The target was a lipocalin-like domain-containing protein from Roseivirga, possibly a single domain of it: MKNLLFASAILLFSFSSCSDELDCCVLEGNPQKWELVEMTGSFSPSITTGNDMDWQEYYILNTNTGKFTKSRTREGVETSASGTFVFNSTEEEHSIKLTYPSDNELIANCTGDLTEVLIIESENTLKGTWAPCDGPGLKYQRTNN

The starting design was a 73-residue minibinder: HETEEEREQRRYLREWLRRLPLILEILLERRREARRAIAAGQDTEAARAEARKIEAYIARIRRNIRRVLAMLQ

Backbone model:
């Protein structure tokens, strides 16, 4: 099977081609804030929300510049990191690929590199991709901040 | 008879099974690149540490593929 040539790694922050599809609308709005709302275990159906989660976390995406900030508050201590992002689209999946300039504790990936992938499940929902290598399941919801 | 929670867990595990081989392929390419760099004379402690990290990720992903396959049977 041929992969589709929709390697959208080079969107260069263009938003001029929104064609009324629901997935296209995830590109609207700036800045975008995505807040962690739900955590699960890797293989456990247990769900924690709100203040019961082990930490609080959000991303801020600047869709005009392609830059993001990730912030995590754990036991009252806030850490943050910044980098760049692109939207990726394939026939089967839409995602956000984050690239960090250097290693840090916030990178939630299974590839051991400086990238992180968030799956776009809807215009208002992202899912992390850290669980397959024993990270928690992470669900983010878009807010109006 | 399968409960709704068991059905949900199997759907979740099937998504993992779809994604795990893609992750492994990325890691195997990173391993090839690291090996080429070392062979080309970039054999530093930092390069060796990076190679060890990649090997650890590969081992974890392969274990989790086996684990998910066992849980789905």
């Amino acid at each position: 099977m041929k992969n589709l040539l929709f390697a959208s790694a080079i969107l260069l922050f263009s938003f001029s081609s929104c064609s009324d599809e629901l997935d296209c609308c995830v590109l609207e709005g700036n800045p975008q804030k995505w807040e962690l709302v739900e955590m699960t275990g890797s293989f456990s159906p247990s769900i924690t929300t709100g203040n019961d989660m082990d930490w609080q976390e959000y991303y801020i995406l600047n869709t005009n510049t392609g830059k993001f900030t990730k912030s995590r508050t754990r036991e009252g201590v806030e850490t943050s990191a910044s980098g760049t992002f692109v939207f990726n689209s394939t026939e089967e999946e839409h995602s956000i690929k984050l690239t960090y300039p250097s290693d840090n504790e916030l990178i939630a990936n299974c590839t051991g590199d400086l990238t992180e992938v968030l799956i776009i499940e809807s215009e208002n929902t992202l899912k992390g991709t850290w669980a397959p290598c024993d990270g928690p399941g992470l669900k983010y919801q878009r807010t109006n901040n | 008879h399968e409960t709704e929670e068991e059905r949900e867990q199997r759907r979740y595990l099937r998504e993992w099974l779809r994604r795990l081989p893609l992750i492994l392929e990325i890691l195997l390419e990173r391993r090839r690149e690291a090996r080429r760099a070392i062979a080309a004379g970039q054999d530093t402690e930092a390069a060796r540490a990076e190679a060890r990290k990649i090997e650890a990720y590969i081992a974890r992903i392969r274990r989790n593929i086996r684990r998910v396959l066992a849980m789905l049977q």

The site consisted mostly of target loops, including Cys110 to Asp113, Thr129 to Asp134 and the stretch around Phe43, and the binder faced it with two helices. Every structure and binding outcome described here was predicted by computer rather than measured.

The first mutant changed the binder's arginine 30 to proline and isoleucine 61 to methionine, and was expected to reduce affinity greatly. Arg30, on helix 1, had hydrogen-bonded to the backbone of target Thr111 and Gly112, while Ile61, on helix 2, had rested on target Cys133. The mutant could not be placed reliably. Proline may have disrupted the helix, and the starting design remained the current lead.

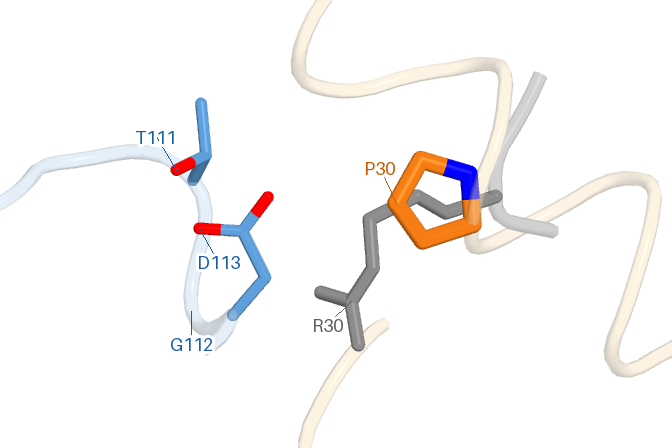
Arginine 30 to proline is overlaid on the earlier pose, with the old side chain gray, the new one orange and target Thr111, Gly112 and Asp113 blue. Each close-up shows one of several predicted models, with close polar atoms joined by dashes; some don't hold up in repeat predictions, and the text doesn't count them.

Changing leucine 27 to alanine and arginine 30 to histidine also lowered predicted affinity sharply. Leu27 had packed against target Thr111, which alanine only grazed. His30 still met target Asp113 but lacked arginine's backbone hydrogen bonds, so both edits probably loosened helix 1 from the same loop.

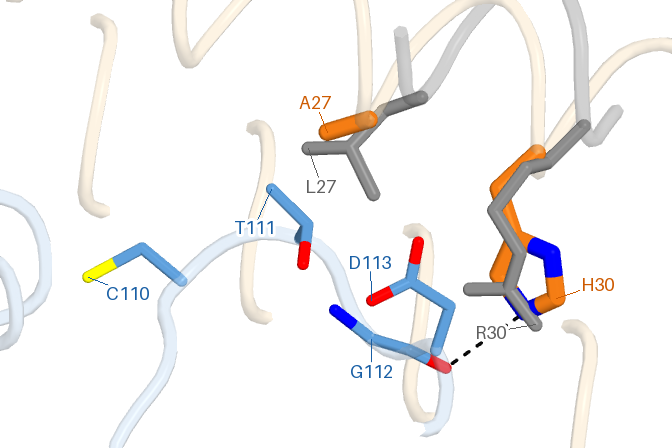
Leucine 27 to alanine and arginine 30 to histidine appear beside target Cys110 through Asp113.

With isoleucine 23 to threonine and tyrosine 57 to asparagine, a large loss of affinity was expected. On helix 1, Thr23 kept contact with target Cys110 but lost Pro132. On helix 2, Asn57 replaced the ring's packing against target Cys110 and Gly112 with a hydrogen bond to the Cys110 backbone, apparently a poor exchange.

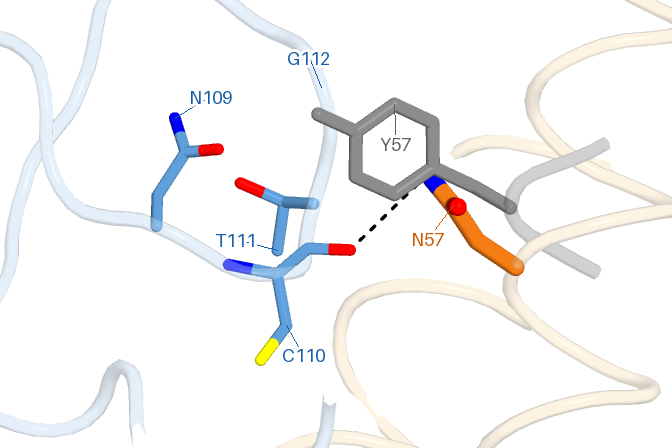
Tyrosine 57 to asparagine is shown with target Asn109 through Gly112.

The next mutant, lysine 53 to leucine with isoleucine 61 to aspartate, was expected to reduce affinity. Lys53 had hydrogen-bonded to the backbone of target Gly112, and Ile61 had touched target Cys133. Neither replacement on helix 2 held a lasting contact, and either could have been responsible.

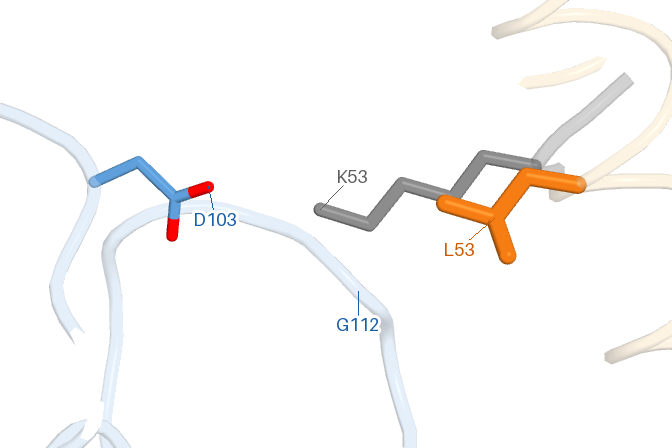
Lysine 53 to leucine is drawn with target Asp103 and Gly112.

Predicted affinity fell when isoleucine 23 to tryptophan was paired with asparagine 64 to glutamine. Trp23 added packing against target Thr111 and Thr129, and Gln64 preserved the hydrogen bonds to target Pro132 and Asp134. Binder Ile61 lost target Cys133, but otherwise the contacts did little to explain the decline.

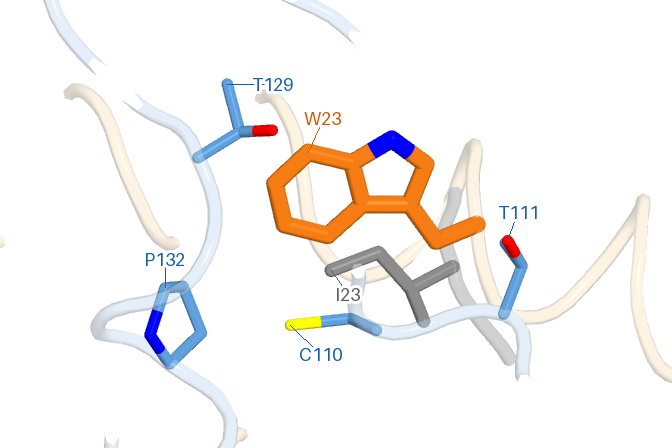
Isoleucine 23 to tryptophan appears among target Cys110, Thr111, Thr129 and Pro132.

On its own, isoleucine 61 to methionine was expected to reduce affinity. The side chain moved from target Cys133 to Cys110 and Pro132. A long, flexible chain perhaps suited this spot less well than a compact, branched one.

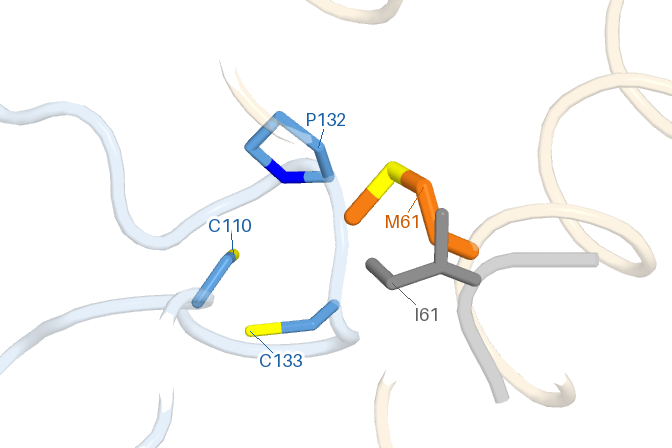
Isoleucine 61 to methionine is shown near target Cys110, Pro132 and Cys133.

Tyrosine 57 to threonine brought a steep drop in expected affinity. Where the ring had covered target Cys110 and Gly112, threonine scarcely reached Cys110, and binder Lys53 also stopped packing against Gly112. Threonine was plausibly too small and polar for this surface.

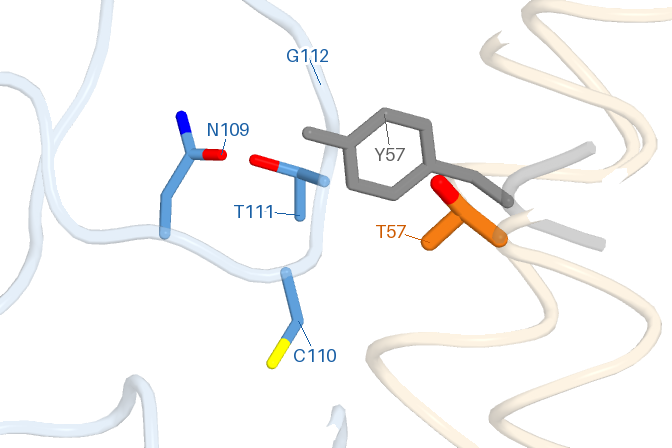
Tyrosine 57 to threonine is drawn beside target Asn109 through Gly112.

For isoleucine 23 to methionine, the prediction was reduced affinity. Methionine kept target Pro132 but traded Cys110 for Thr129, suggesting that isoleucine's shape better fitted the space between the two loops.

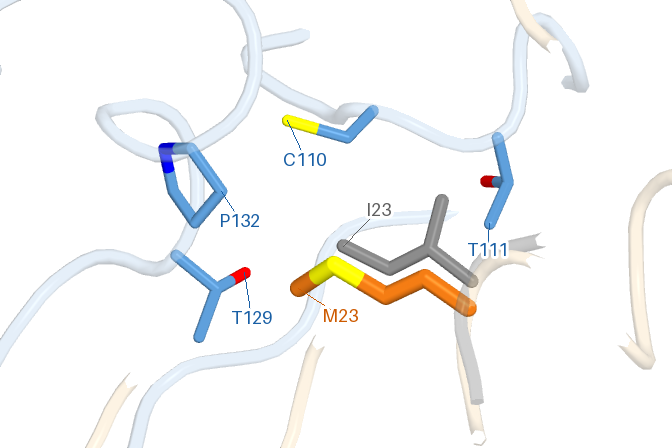
Isoleucine 23 to methionine appears with target Cys110, Thr111, Thr129 and Pro132.

Tryptophan 16 to valine, on helix 1, was expected to enhance affinity. Tryptophan had spread across target Ser42, Phe43, Ala131 and Pro132, whereas valine touched only Phe43 and Pro132. Meanwhile binder Tyr12, a turn away, gained contact with target Pro45. Removing bulk may have let this part of the helix settle more comfortably. This mutant became the current lead, carrying Val16 forward.

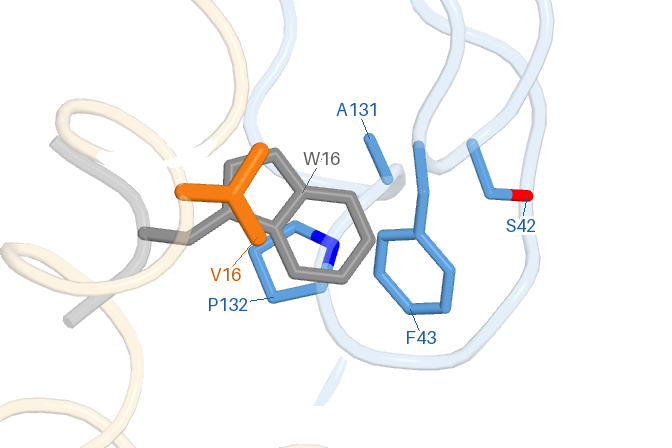
Tryptophan 16 to valine is shown against target Ser42, Phe43, Ala131 and Pro132.

Against that lead, arginine 30 to valine with arginine 60 to histidine was expected to reduce affinity severely. Arg30 had bonded to the backbone of target Thr111, and Arg60, on helix 2, had held target Cys133 and formed a salt bridge with Asp134. No trustworthy arrangement emerged for the mutant, possibly because each helix had lost an anchor.

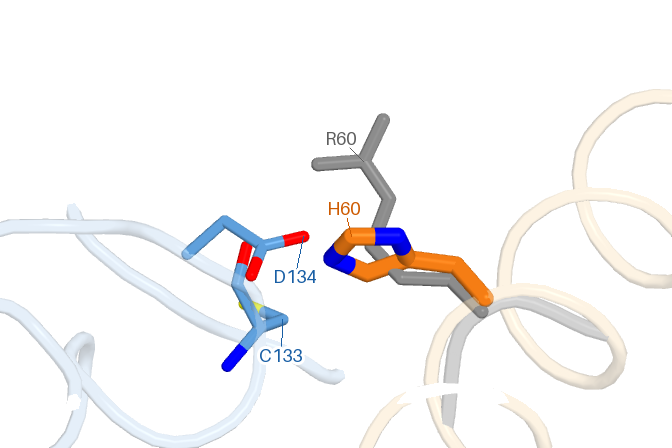
Arginine 60 to histidine is overlaid on the earlier pose beside target Cys133 and Asp134.

Tyrosine 57 to leucine left expected affinity about the same. Leucine only brushed target Cys110, Thr111 and Gly112, where tyrosine had packed, so contacts alone did not explain the tolerance. Being larger and more hydrophobic than threonine may have helped. The current lead kept Tyr57.

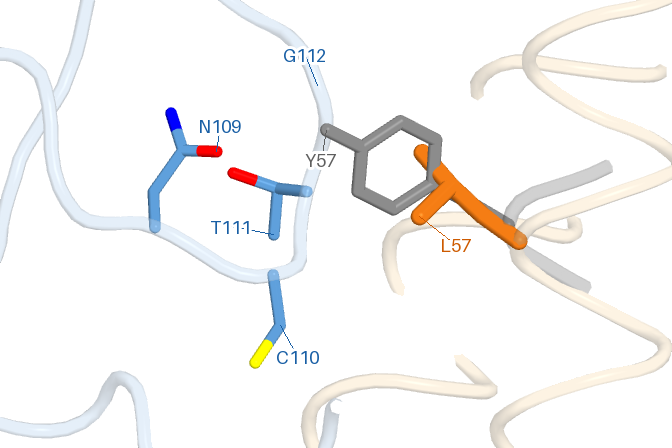
Tyrosine 57 to leucine appears alongside target Asn109 through Gly112.

Combining arginine 19 to asparagine with lysine 53 to asparagine cut predicted affinity substantially. Arg19 had formed a salt bridge with target Glu93 and lain against Ile119 and Thr129, but Asn19 made only glancing contacts. Binder Arg18 lost its bridge to Glu93 too. Since Asn53 retained the bond to target Gly112, position 19 seemed the likelier cause, though it was not isolated.

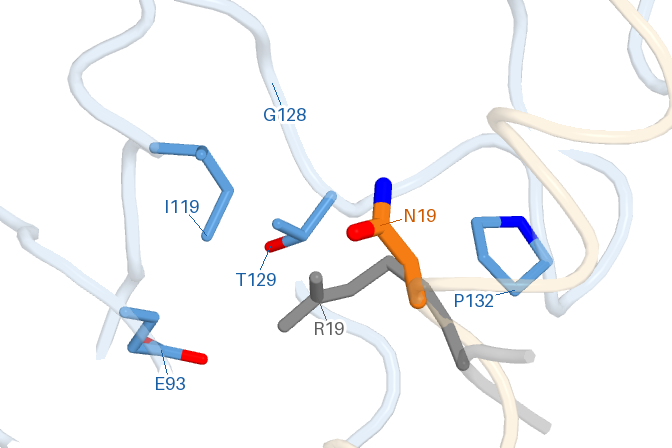
Arginine 19 to asparagine is drawn with target Glu93, Ile119, Gly128, Thr129 and Pro132.

Valine 16 to tryptophan, together with isoleucine 61 to threonine, was expected to reduce affinity greatly. Tryptophan recovered its old contacts, while binder Tyr12 lost its hold on target Ser42 and Ser44, consistent with the two rings competing for room. Thr61 lost target Cys133, which may have added to the cost.

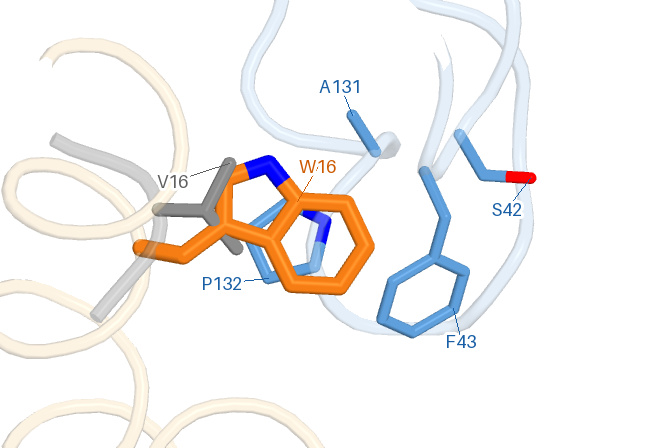
Valine 16 to tryptophan appears with target Ser42, Phe43, Ala131 and Pro132.

A single edit, arginine 60 to tyrosine, produced a large predicted loss of affinity. Tyrosine preserved the packing and backbone bond at target Cys133, but offered Asp134 a neutral hydrogen bond in place of a salt bridge. Binder Asn64 also lost its bond to that aspartate. The positive charge therefore seemed important.

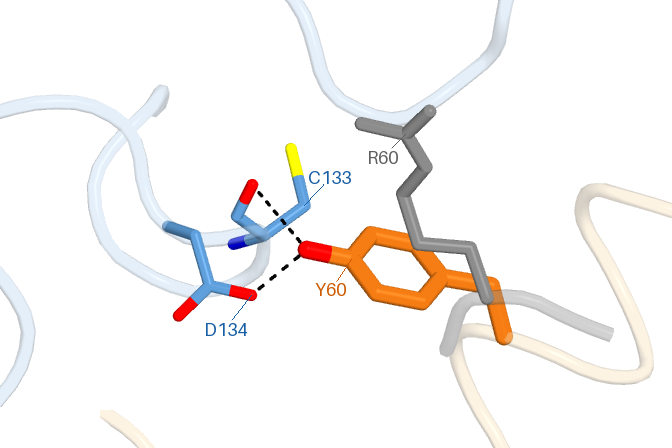
Arginine 60 to tyrosine is shown beside target Cys133 and Asp134.

The mutant carrying arginine 19 to glutamine and leucine 20 to alanine was expected to enhance affinity. Gln19 gave up the bridge to target Glu93 and hydrogen-bonded to the backbone of Gly128 and Ala131, perhaps reaching where the shorter asparagine could not. Ala20, like leucine, rested on target Pro132.

The binder also shifted. Its Glu5, Glu8 and Arg11 gained contacts with target Ser44, Ile47 and Glu38, respectively, while its Tyr12 lost hydrogen bonds to target Thr40 through Ser42. Neither edit could be credited alone, and both passed into the current lead.

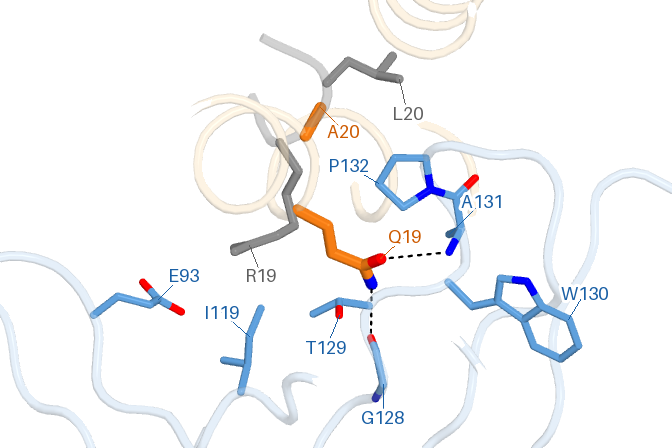
Arginine 19 to glutamine and leucine 20 to alanine appear with target Glu93, Ile119 and Gly128 through Pro132.

With arginine 30 to methionine and tyrosine 57 to leucine, little change in affinity was expected. Met30 packed against target Thr111 and Asp113 without arginine's hydrogen bond or salt bridge, and Leu57 kept only Thr111. New bonds from binder Glu5 to target Ser46 may have compensated. Charge at position 30 appeared dispensable here, but neither edit was retained.

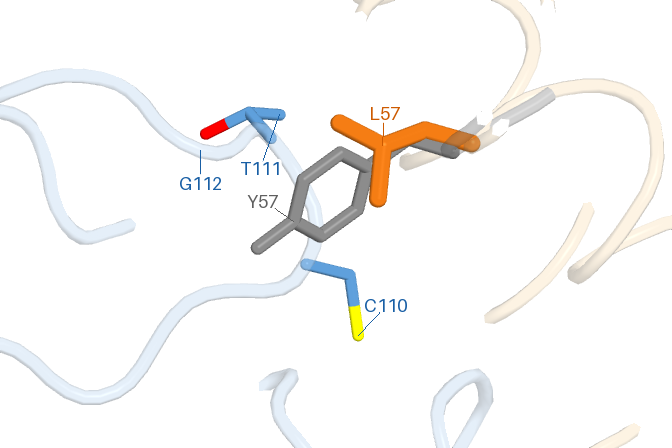
Tyrosine 57 to leucine is drawn against target Cys110, Thr111 and Gly112.

Leucine 22 to valine plus isoleucine 61 to valine left predicted affinity essentially level. On helix 1, position 22 exchanged target Ile119 for Glu93, while Val61 kept the contact with target Pro132 that isoleucine now made. Gains and losses elsewhere may have cancelled, and the current lead stood.

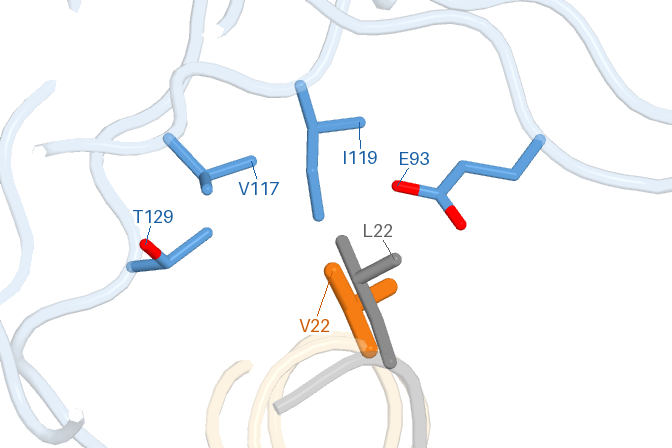
Leucine 22 to valine is shown among target Glu93, Val117, Ile119 and Thr129.

Tried alone, isoleucine 61 to valine was expected neither to enhance nor to reduce affinity appreciably. Valine still met target Pro132, although binder Tyr12 lost a bond to target Ala131 and binder Tyr57 lost target Thr111. A branched hydrophobic side chain seemed sufficient, and the edit was not carried forward.

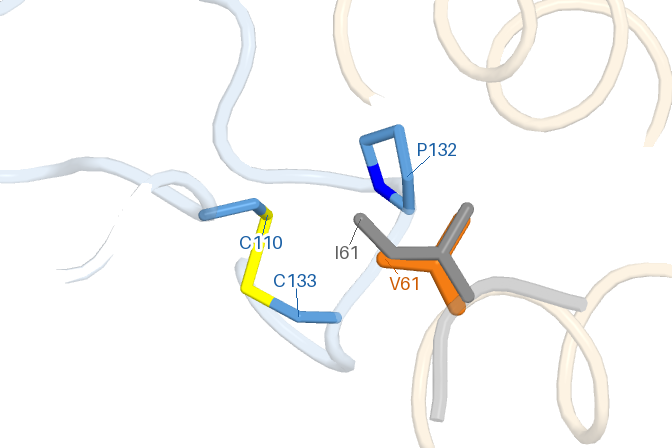
Isoleucine 61 to valine appears near target Cys110, Pro132 and Cys133.

The best design thus combined tryptophan 16 to valine, arginine 19 to glutamine and leucine 20 to alanine. Its interface was confidently modelled, and its expected affinity was far above that of the start.

Its sequence was: HETEEEREQRRYLREVLRQAPLILEILLERRREARRAIAAGQDTEAARAEARKIEAYIARIRRNIRRVLAMLQ

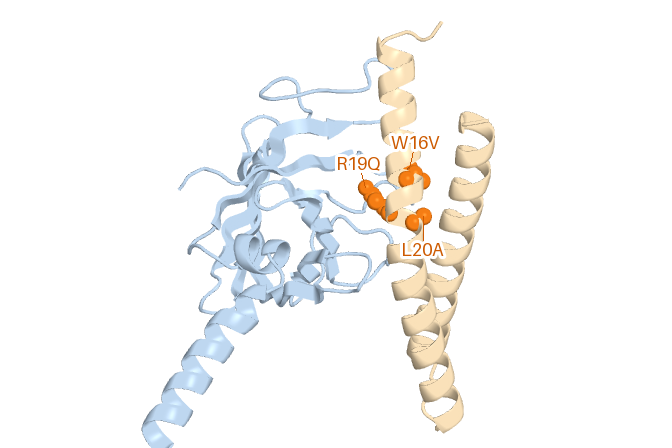
The whole complex shows the target in pale blue and the binder in pale orange, with the side chains changed from the start as orange spheres.

On helix 1, the predictions favored small hydrophobic residues at 16 and 20, against target Ala131 and Pro132, together with a glutamine at 19 that bonded to the target backbone. Nearby, binder Tyr12 packed broadly between target loops. Isoleucine was preferred at 23, and Leu27 and a long side chain at 30, arginine or methionine, covered target Thr111 and Asp113.

On helix 2, they favored Arg60 paired with target Asp134, supported by hydrogen bonds from binder Asn64 and Lys53. Position 57 accepted tyrosine or leucine, and 61 isoleucine or valine. The clearest things to avoid were tryptophan at 16, methionine at 23 or 61, a small polar residue at 57 and loss of the charge at 60. Paired edits also argued, less directly, against proline or shorter side chains at 30, asparagine at 19 and polar residues at 61.